The target is a GNAT-family acetyltransferase from Rhodocyclales, possibly a single domain of a larger protein. Its site comprises strand residues L6–L8, I50, F52 and E67–K69, helical residues P47, A48, H99 and Q100, and loop residues S10, W49, G70, E71 and F101–S103.

Target sequence: MSDLRLLLASTDAEHCFAQELTKQNMEQLSKRHWGEWRSDVLSAHYPAWINFLISEGSEPIGYVGVEQKGEALSLHNLQIQDKYRNHGIGEWALREIAHQFPSCKSIEGSVFKDNRAVSFFKRQGFDVIGEDEHCLTIQKRT

The binder is a nanobody, numbered sequentially along its chain rather than by an antibody convention.

Starting design: QVQLVESGGGLVQAGGSLRLSCAASGSILDIGLMGWYRQAPGKQRELVAAITYVGYTSYADSVKGRFTLSRDNAKNTVYLQMNSLKPEDTAVYYCNVKEGGSYWGQGTQVTVSS

In silico complex, binder last:
Amino acid sequence: MSDLRLLLASTDAEHCFAQELTKQNMEQLSKRHWGEWRSDVLSAHYPAWINFLISEGSEPIGYVGVEQKGEALSLHNLQIQDKYRNHGIGEWALREIAHQFPSCKSIEGSVFKDNRAVSFFKRQGFDVIGEDEHCLTIQKRT
Amino acid sequence: QVQLVESGGGLVQAGGSLRLSCAASGSILDIGLMGWYRQAPGKQRELVAAITYVGYTSYADSVKGRFTLSRDNAKNTVYLQMNSLKPEDTAVYYCNVKEGGSYWGQGTQVTVSS
């Protein structure tokens, strides 16, 4: 995994990769908590975000979508293809995205309470700072 | 509430050069991504070039080697140097910034005559 890069998504194929990977990873969680998956809602918000592909060489293997909100970097998506999970890519991606936004003092996100990624984010130094019926609000100071 | 001021468009002969600039105001924070899109008549708006706060750039394949994007973080201003211009570069060029949302300039016309 030494050839990892963040690349700004720019082509229709790259945007499709990011959105389809998000659907693949999140659809069942969304259905469990909200009763549905809404591709149209993702498509409506996606253009306002800063969207990076995680690439190994020339191959896209993941996606990070963020939004700069004041001094916080909102992490809307951190999605890694299933076959590349548990290889340290998520940890690498969080470090690289923090580097891209040095004026932000925190990375913040919302994660479904029963998402397996909760334990990953806690290991990466995120704290739970809030909660609603379905989601935890998490924050890591940077 | 970010306001964008674009300048530098115009008419130029093929092979010539133009320099576009876009100054962002109304934000007290560093802008994470600034760049340029373009839209030719009858075509979809396409990314031309984008640059992150730390200077990471991305270019459309059609402009690599001819266009150079740079930014002055102290002025929140992005510059697009367009060299070796071709008639197919003719389009309205739009500044785009992303900071708490996505903001667009009004567009500046670039026309390259053969």

All structures and binding effects described here are computed, not measured. Each candidate is made from, and compared with, the best design so far, called the template. Edits always refer to binder residues.

The first candidate combines A50L in CDR2 with G100A in CDR3 and underperforms in silico by a wide margin. In the template, binder A50 lies at the edge of target L8, and binder G100 forms a backbone-to-backbone hydrogen bond with target Q68. The candidate cannot be placed reliably on the target. Both edits add volume, so crowding is plausible, but their effects cannot be separated.

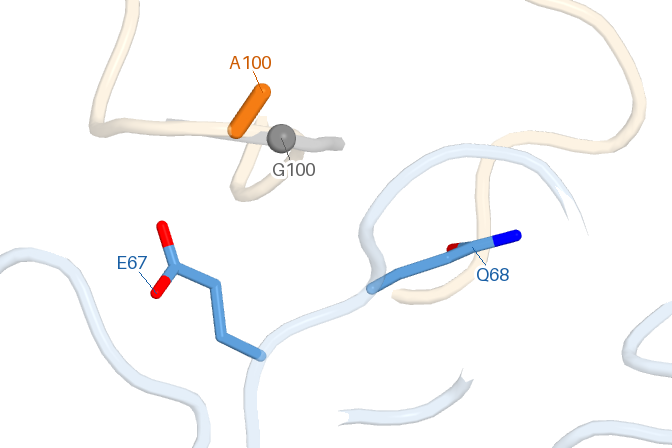
G100A near target E67 and Q68, with the candidate laid onto the template's pose; the old side chain is gray, the new one orange and the target's residues blue. These views use one predicted model apiece and draw its polar contacts as dashes; a bond that most other predictions lack is treated as absent in the text.

With G100Y alone, the predicted effect is strongly negative. The backbone pairing with target Q68 gives way to an uncertain binding mode. Such pairing holds two chains close together, which probably leaves too little room for an aromatic ring.

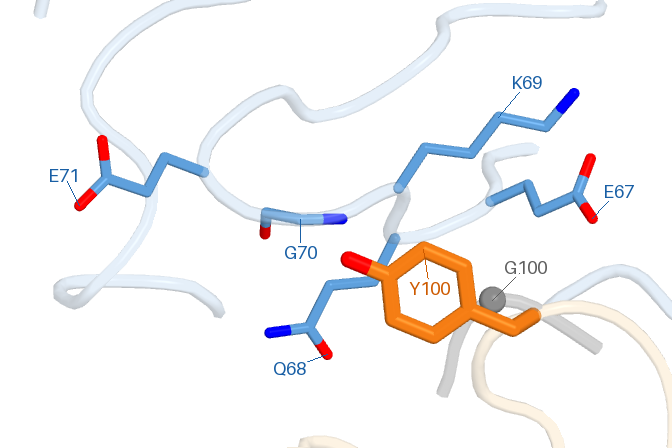
G100Y near target E67 to E71, with the candidate laid onto the template's pose.

G32H, in CDR1, makes the modelled interaction much weaker. Binder G32 hydrogen-bonds to target Q68 through its backbone, whereas the histidine variant has no dependable placement. The loop may need either the small size of glycine or its unusual backbone freedom.

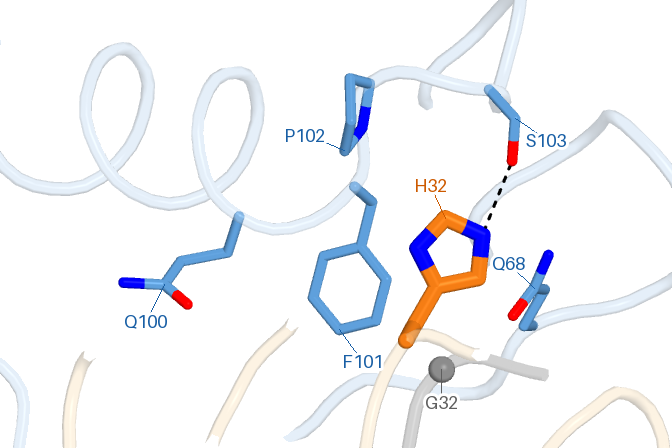
G32H with target Q68 and Q100 to S103.

The next candidate carries K98A in CDR3 and greatly underperforms in silico. Binder K98 hydrogen-bonds to the backbone of target P47 and W49 and rests against target I50. Lysine suits this spot because its amine can donate to backbone carbonyls while its hydrocarbon stem covers a nonpolar neighbor. Alanine can do neither, which likely explains why no convincing complex emerges.

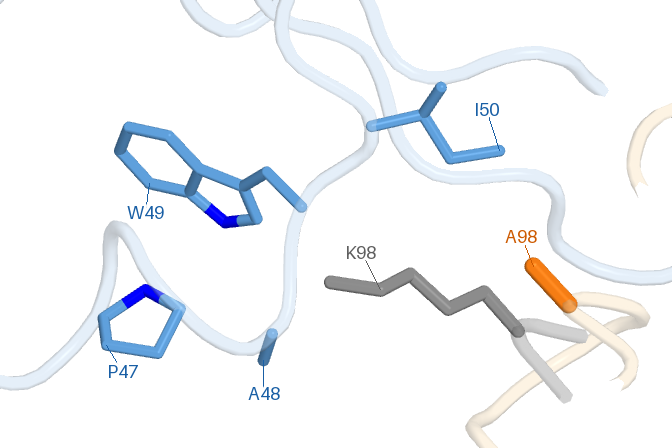
K98A with target P47, A48, W49 and I50.

For G32I, the predicted effect is again large and negative. The template's backbone bond to target Q68 is replaced by an unresolved pose. Since a nonpolar, branched residue fares as poorly as histidine, the likelier problem is the presence of a sizeable side chain, whatever its chemistry.

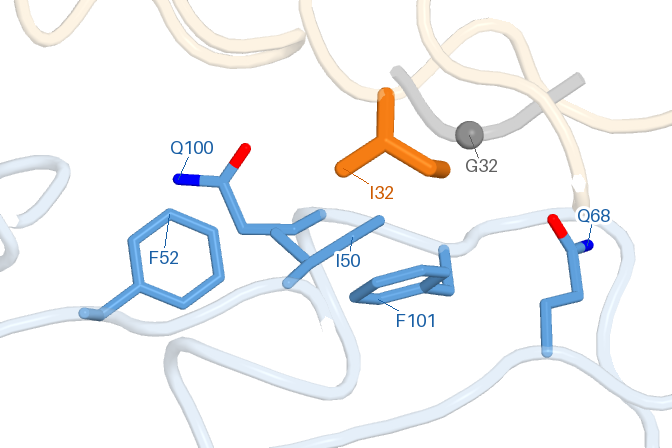
G32I with target I50, F52, Q68, Q100 and F101.

A candidate pairing E99Y and G100S in CDR3 outperforms the template in silico. Binder E99 only grazes target Q68 and G70, whereas the tyrosine lies against Q68, offering it a broad, flat surface. Binder S100 preserves the backbone pairing with Q68 and adds hydrogen bonds to the backbone of target Q68 and G70, so a small side chain can fit here. Binder L29 also gains contact with target E71. This comparison alone cannot apportion the gain, and both edits enter the template.

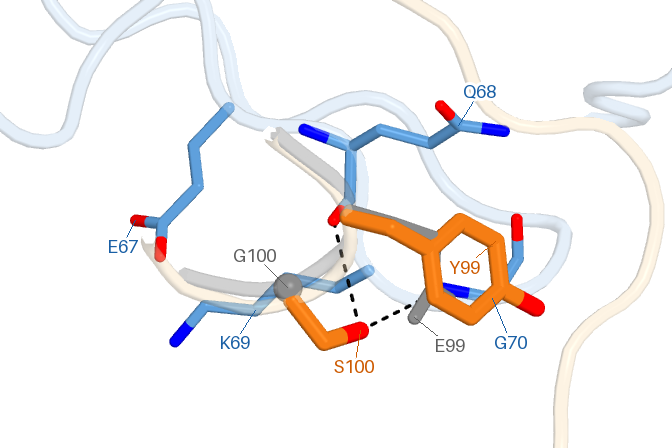
E99Y and G100S with target E67, Q68, K69 and G70.

With L33I in CDR1, the modelled interaction gets weaker. Both isomers contact target L8 and I50, and binder S58 even gains a hydrogen bond to the backbone of L8, so the contacts do not explain the decline. Isoleucine branches closer to the backbone and may fit this hydrophobic patch less well. Leucine is retained.

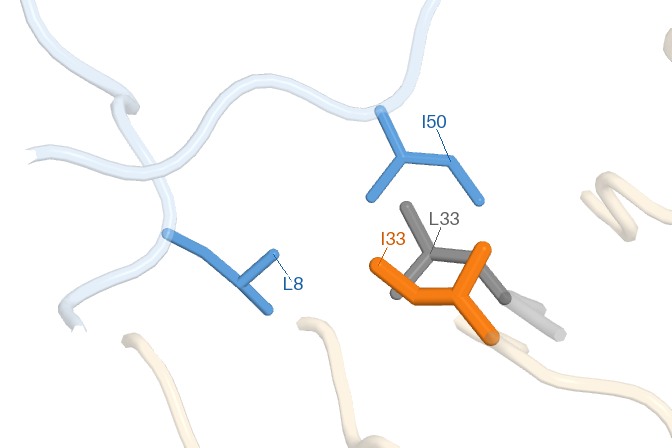
L33I with target L8 and I50.

The reversion S100G leaves the predicted interaction about the same. Glycine gives up the serine's extra hydrogen bonds to target Q68 and G70 but keeps the backbone pairing with Q68. Because this candidate differs from the starting design only by E99Y, the tyrosine appears to account for the earlier gain. The template keeps S100.

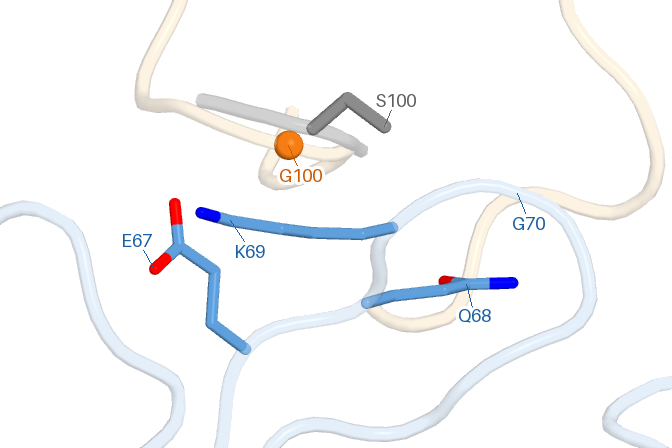
S100G with target E67, Q68, K69 and G70.

Together, D30P in CDR1 and S58D in CDR2 have a negative predicted effect. Proline keeps the backbone bond to target Q68 and the contact with target S103, but loses the aspartate's hydrogen bond to S103. Binder position 58 trades contact with target L8 for a hydrogen bond to target S10. Elsewhere, binder T52 meets target L8, and the backbone of binder G101 bonds to target E67. The lost bond to S103 or a charge near the hydrophobic L8 could outweigh these additions, but neither is isolated.

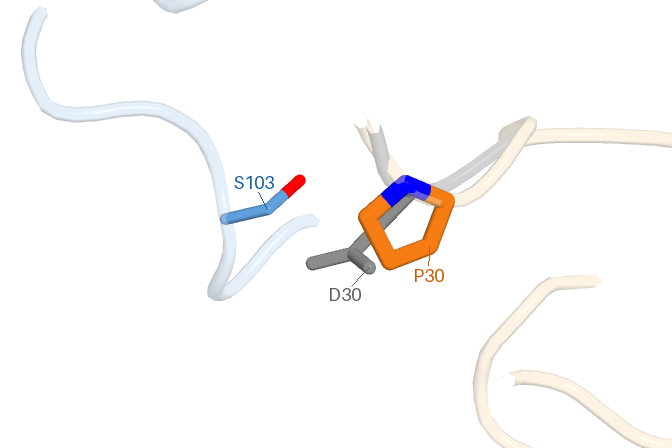
D30P with target S103.

The candidate with I31H in CDR1 underperforms markedly in silico. Either residue makes only marginal contact with target Q68, and the losses occur around it. Binder L29 leaves target E71, while binder D30 and S100 each lose a hydrogen bond to target Q68. This suggests that I31 supports the shape of CDR1 and so positions its neighbors.

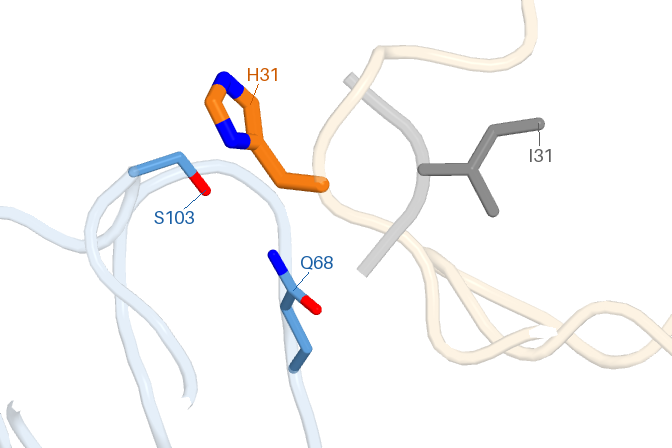
I31H with target Q68 and S103, with the template laid onto the candidate's pose.

D30L weakens the modelled interaction. Like proline, leucine retains the backbone bond to target Q68 and still touches target S103, but cannot hydrogen-bond to its hydroxyl. The contact between binder L29 and target E71 also disappears. Both replacements at position 30 are consistent with a useful role for the aspartate's polar side chain.

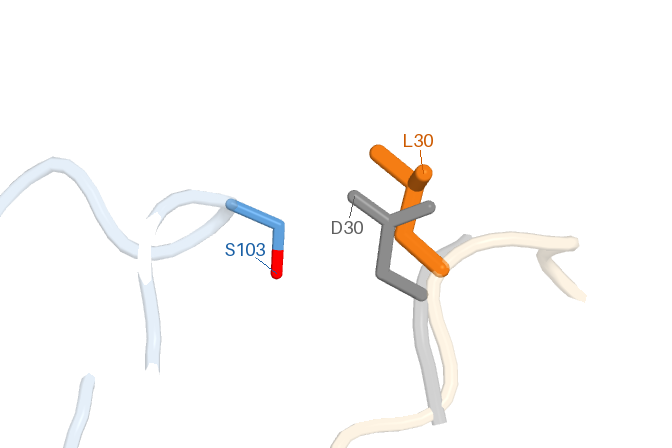
D30L with target S103.

For S58A in CDR2, the predicted effect is positive. Alanine sits against target L8 as serine does, while binder T52 gains contact with L8 and binder Y56 with target Q100. Removing a hydroxyl beside a leucine may let CDR2 settle more closely, an interpretation that also fits the poorer result of the candidate containing S58D. This design becomes the template.

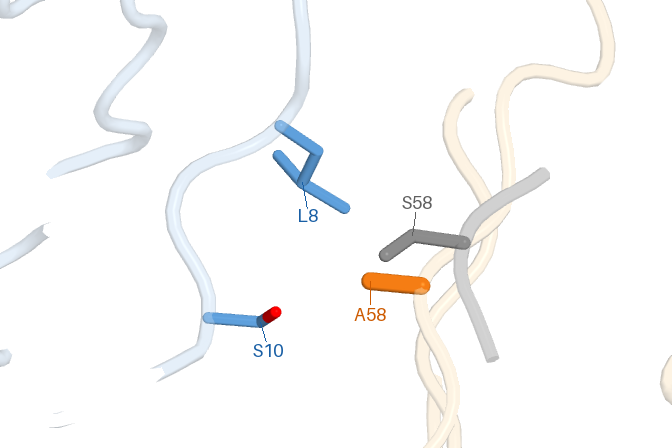
S58A with target L8 and S10.

The following candidate introduces Y56L in CDR2 and outperforms the template in silico. Binder Y56 contacts target L6 and Q100. Leucine gives up L6, keeps Q100 and reaches target L7, L8 and F52, and binder V54 gains contact with target P102. A compact aliphatic side chain seems to nest among these hydrophobic strand residues better than a long, polar-tipped ring. The edit is carried forward.

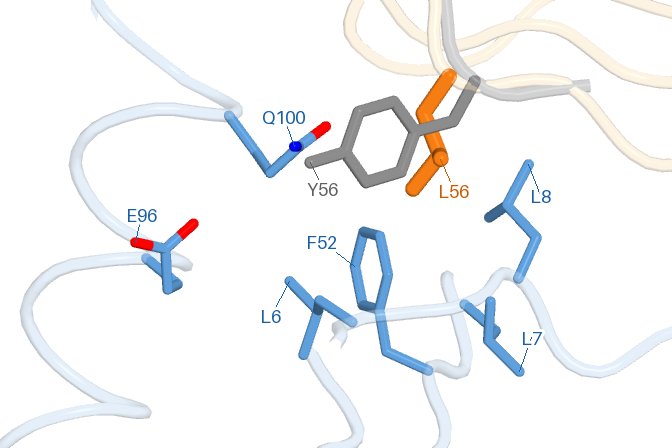
Y56L with target L6, L7, L8, F52, E96 and Q100.

When L56E and T57D are combined in CDR2, the modelled interaction becomes far weaker. In the template, binder L56 covers target L7, L8, F52 and Q100, while binder T57 just brushes L8. The candidate has no well-defined position on the target. Burying carboxylates against a largely nonpolar surface is probably costly, although the share of each edit is unknown.

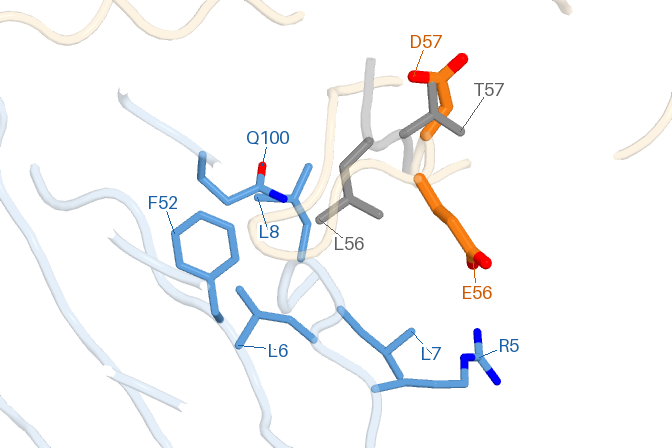
L56E and T57D near target R5 to L8, F52 and Q100, with the candidate laid onto the template's pose.

S100G, now applied to the updated template, is again about neutral in silico. The serine's hydrogen bond to the backbone of target G70 is lost, and the main-chain pairing with target Q68 persists. The hydroxyl therefore seems dispensable in both backgrounds, and the template is unchanged.

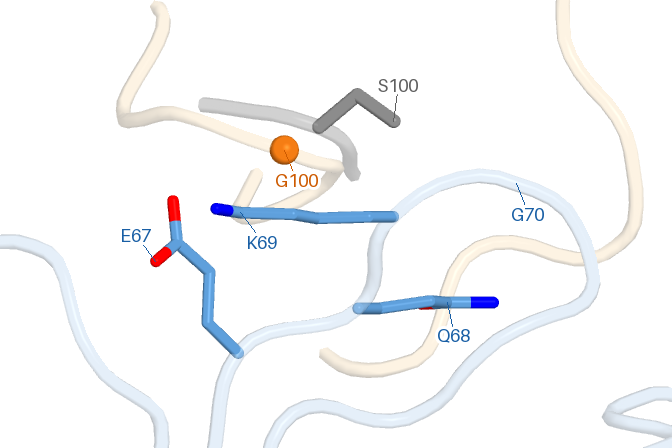
S100G in the updated template, with target E67, Q68, K69 and G70.

G32T in CDR1 and T52S in CDR2 jointly have a strongly negative predicted effect. Binder T32 still hydrogen-bonds to target Q68 and adds contacts with target I50 and F101. Binder S52 keeps the hydrogen bond to target Q100 but, lacking threonine's methyl group, loses target L8 and F52. Either edit could be responsible. Given the other results at position 32, the new contacts there may reflect crowding.

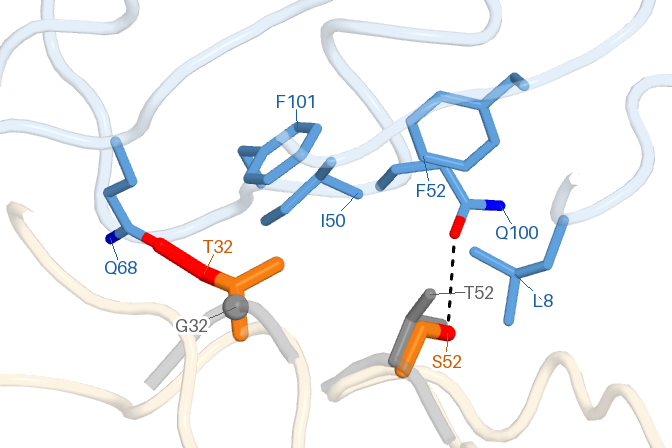
G32T and T52S with target L8, I50, F52, Q68, Q100 and F101.

A candidate bearing L33F in CDR1 and T57F in CDR2 substantially underperforms in silico. Binder F33 meets target L8 and I50 just as leucine does, and position 57 remains at the fringe of L8. The contacts offer no explanation. A shape mismatch at position 33 would agree with the L33I result, but T57F may also contribute.

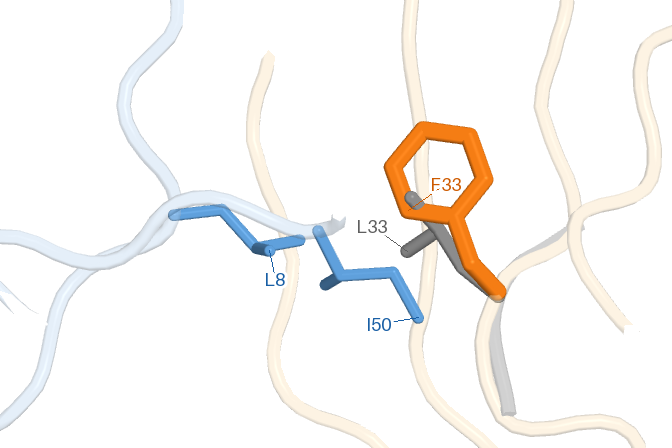
L33F with target L8 and I50.

The best design overall is the template that carries Y56L, S58A, E99Y and G100S. It far outperforms the starting design in silico, and its interface is predicted with confidence.

Final design: QVQLVESGGGLVQAGGSLRLSCAASGSILDIGLMGWYRQAPGKQRELVAAITYVGLTAYADSVKGRFTLSRDNAKNTVYLQMNSLKPEDTAVYYCNVKYSGSYWGQGTQVTVSS

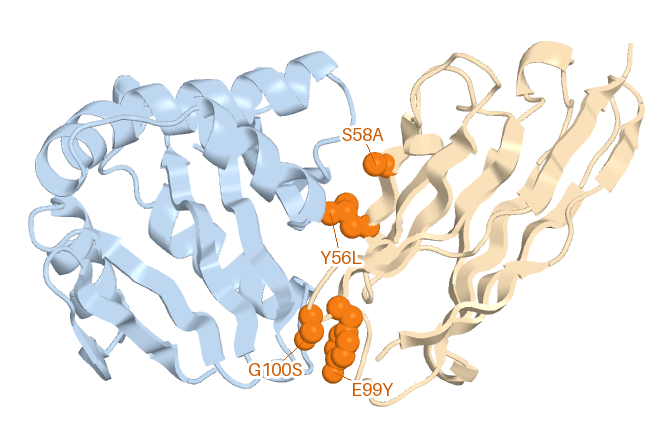
The final complex, with the target in pale blue, the binder in pale orange and the side chains that differ from the start as orange spheres.

Against this target, the predictions favor compact nonpolar side chains over the hydrophobic patch of target L7, L8, I50 and F52. Leucine suits binder positions 33 and 56, and alanine suits position 58. Binder T52 touches the same patch while hydrogen-bonding to target Q100, and binder Y53 and V54 extend the interface to target P102.

Around target Q68, the predictions favor close backbone hydrogen bonding, with glycine at binder position 32, glycine or serine at 100, and a tyrosine at 99 lying against the glutamine. They also favor keeping binder K98 for the backbone of target P47 and W49, binder D30 for target S103, and binder I31 as a likely support for CDR1.

The changes to avoid, by the same predictions, are replacing binder G32, placing a bulky residue at position 100, shortening K98, altering the shape of L33 and, less certainly, adding acidic residues at positions 56 to 58. Extra hydrogen bonds alone do not reliably strengthen the modelled interaction, and the gains come with closer packing against the target.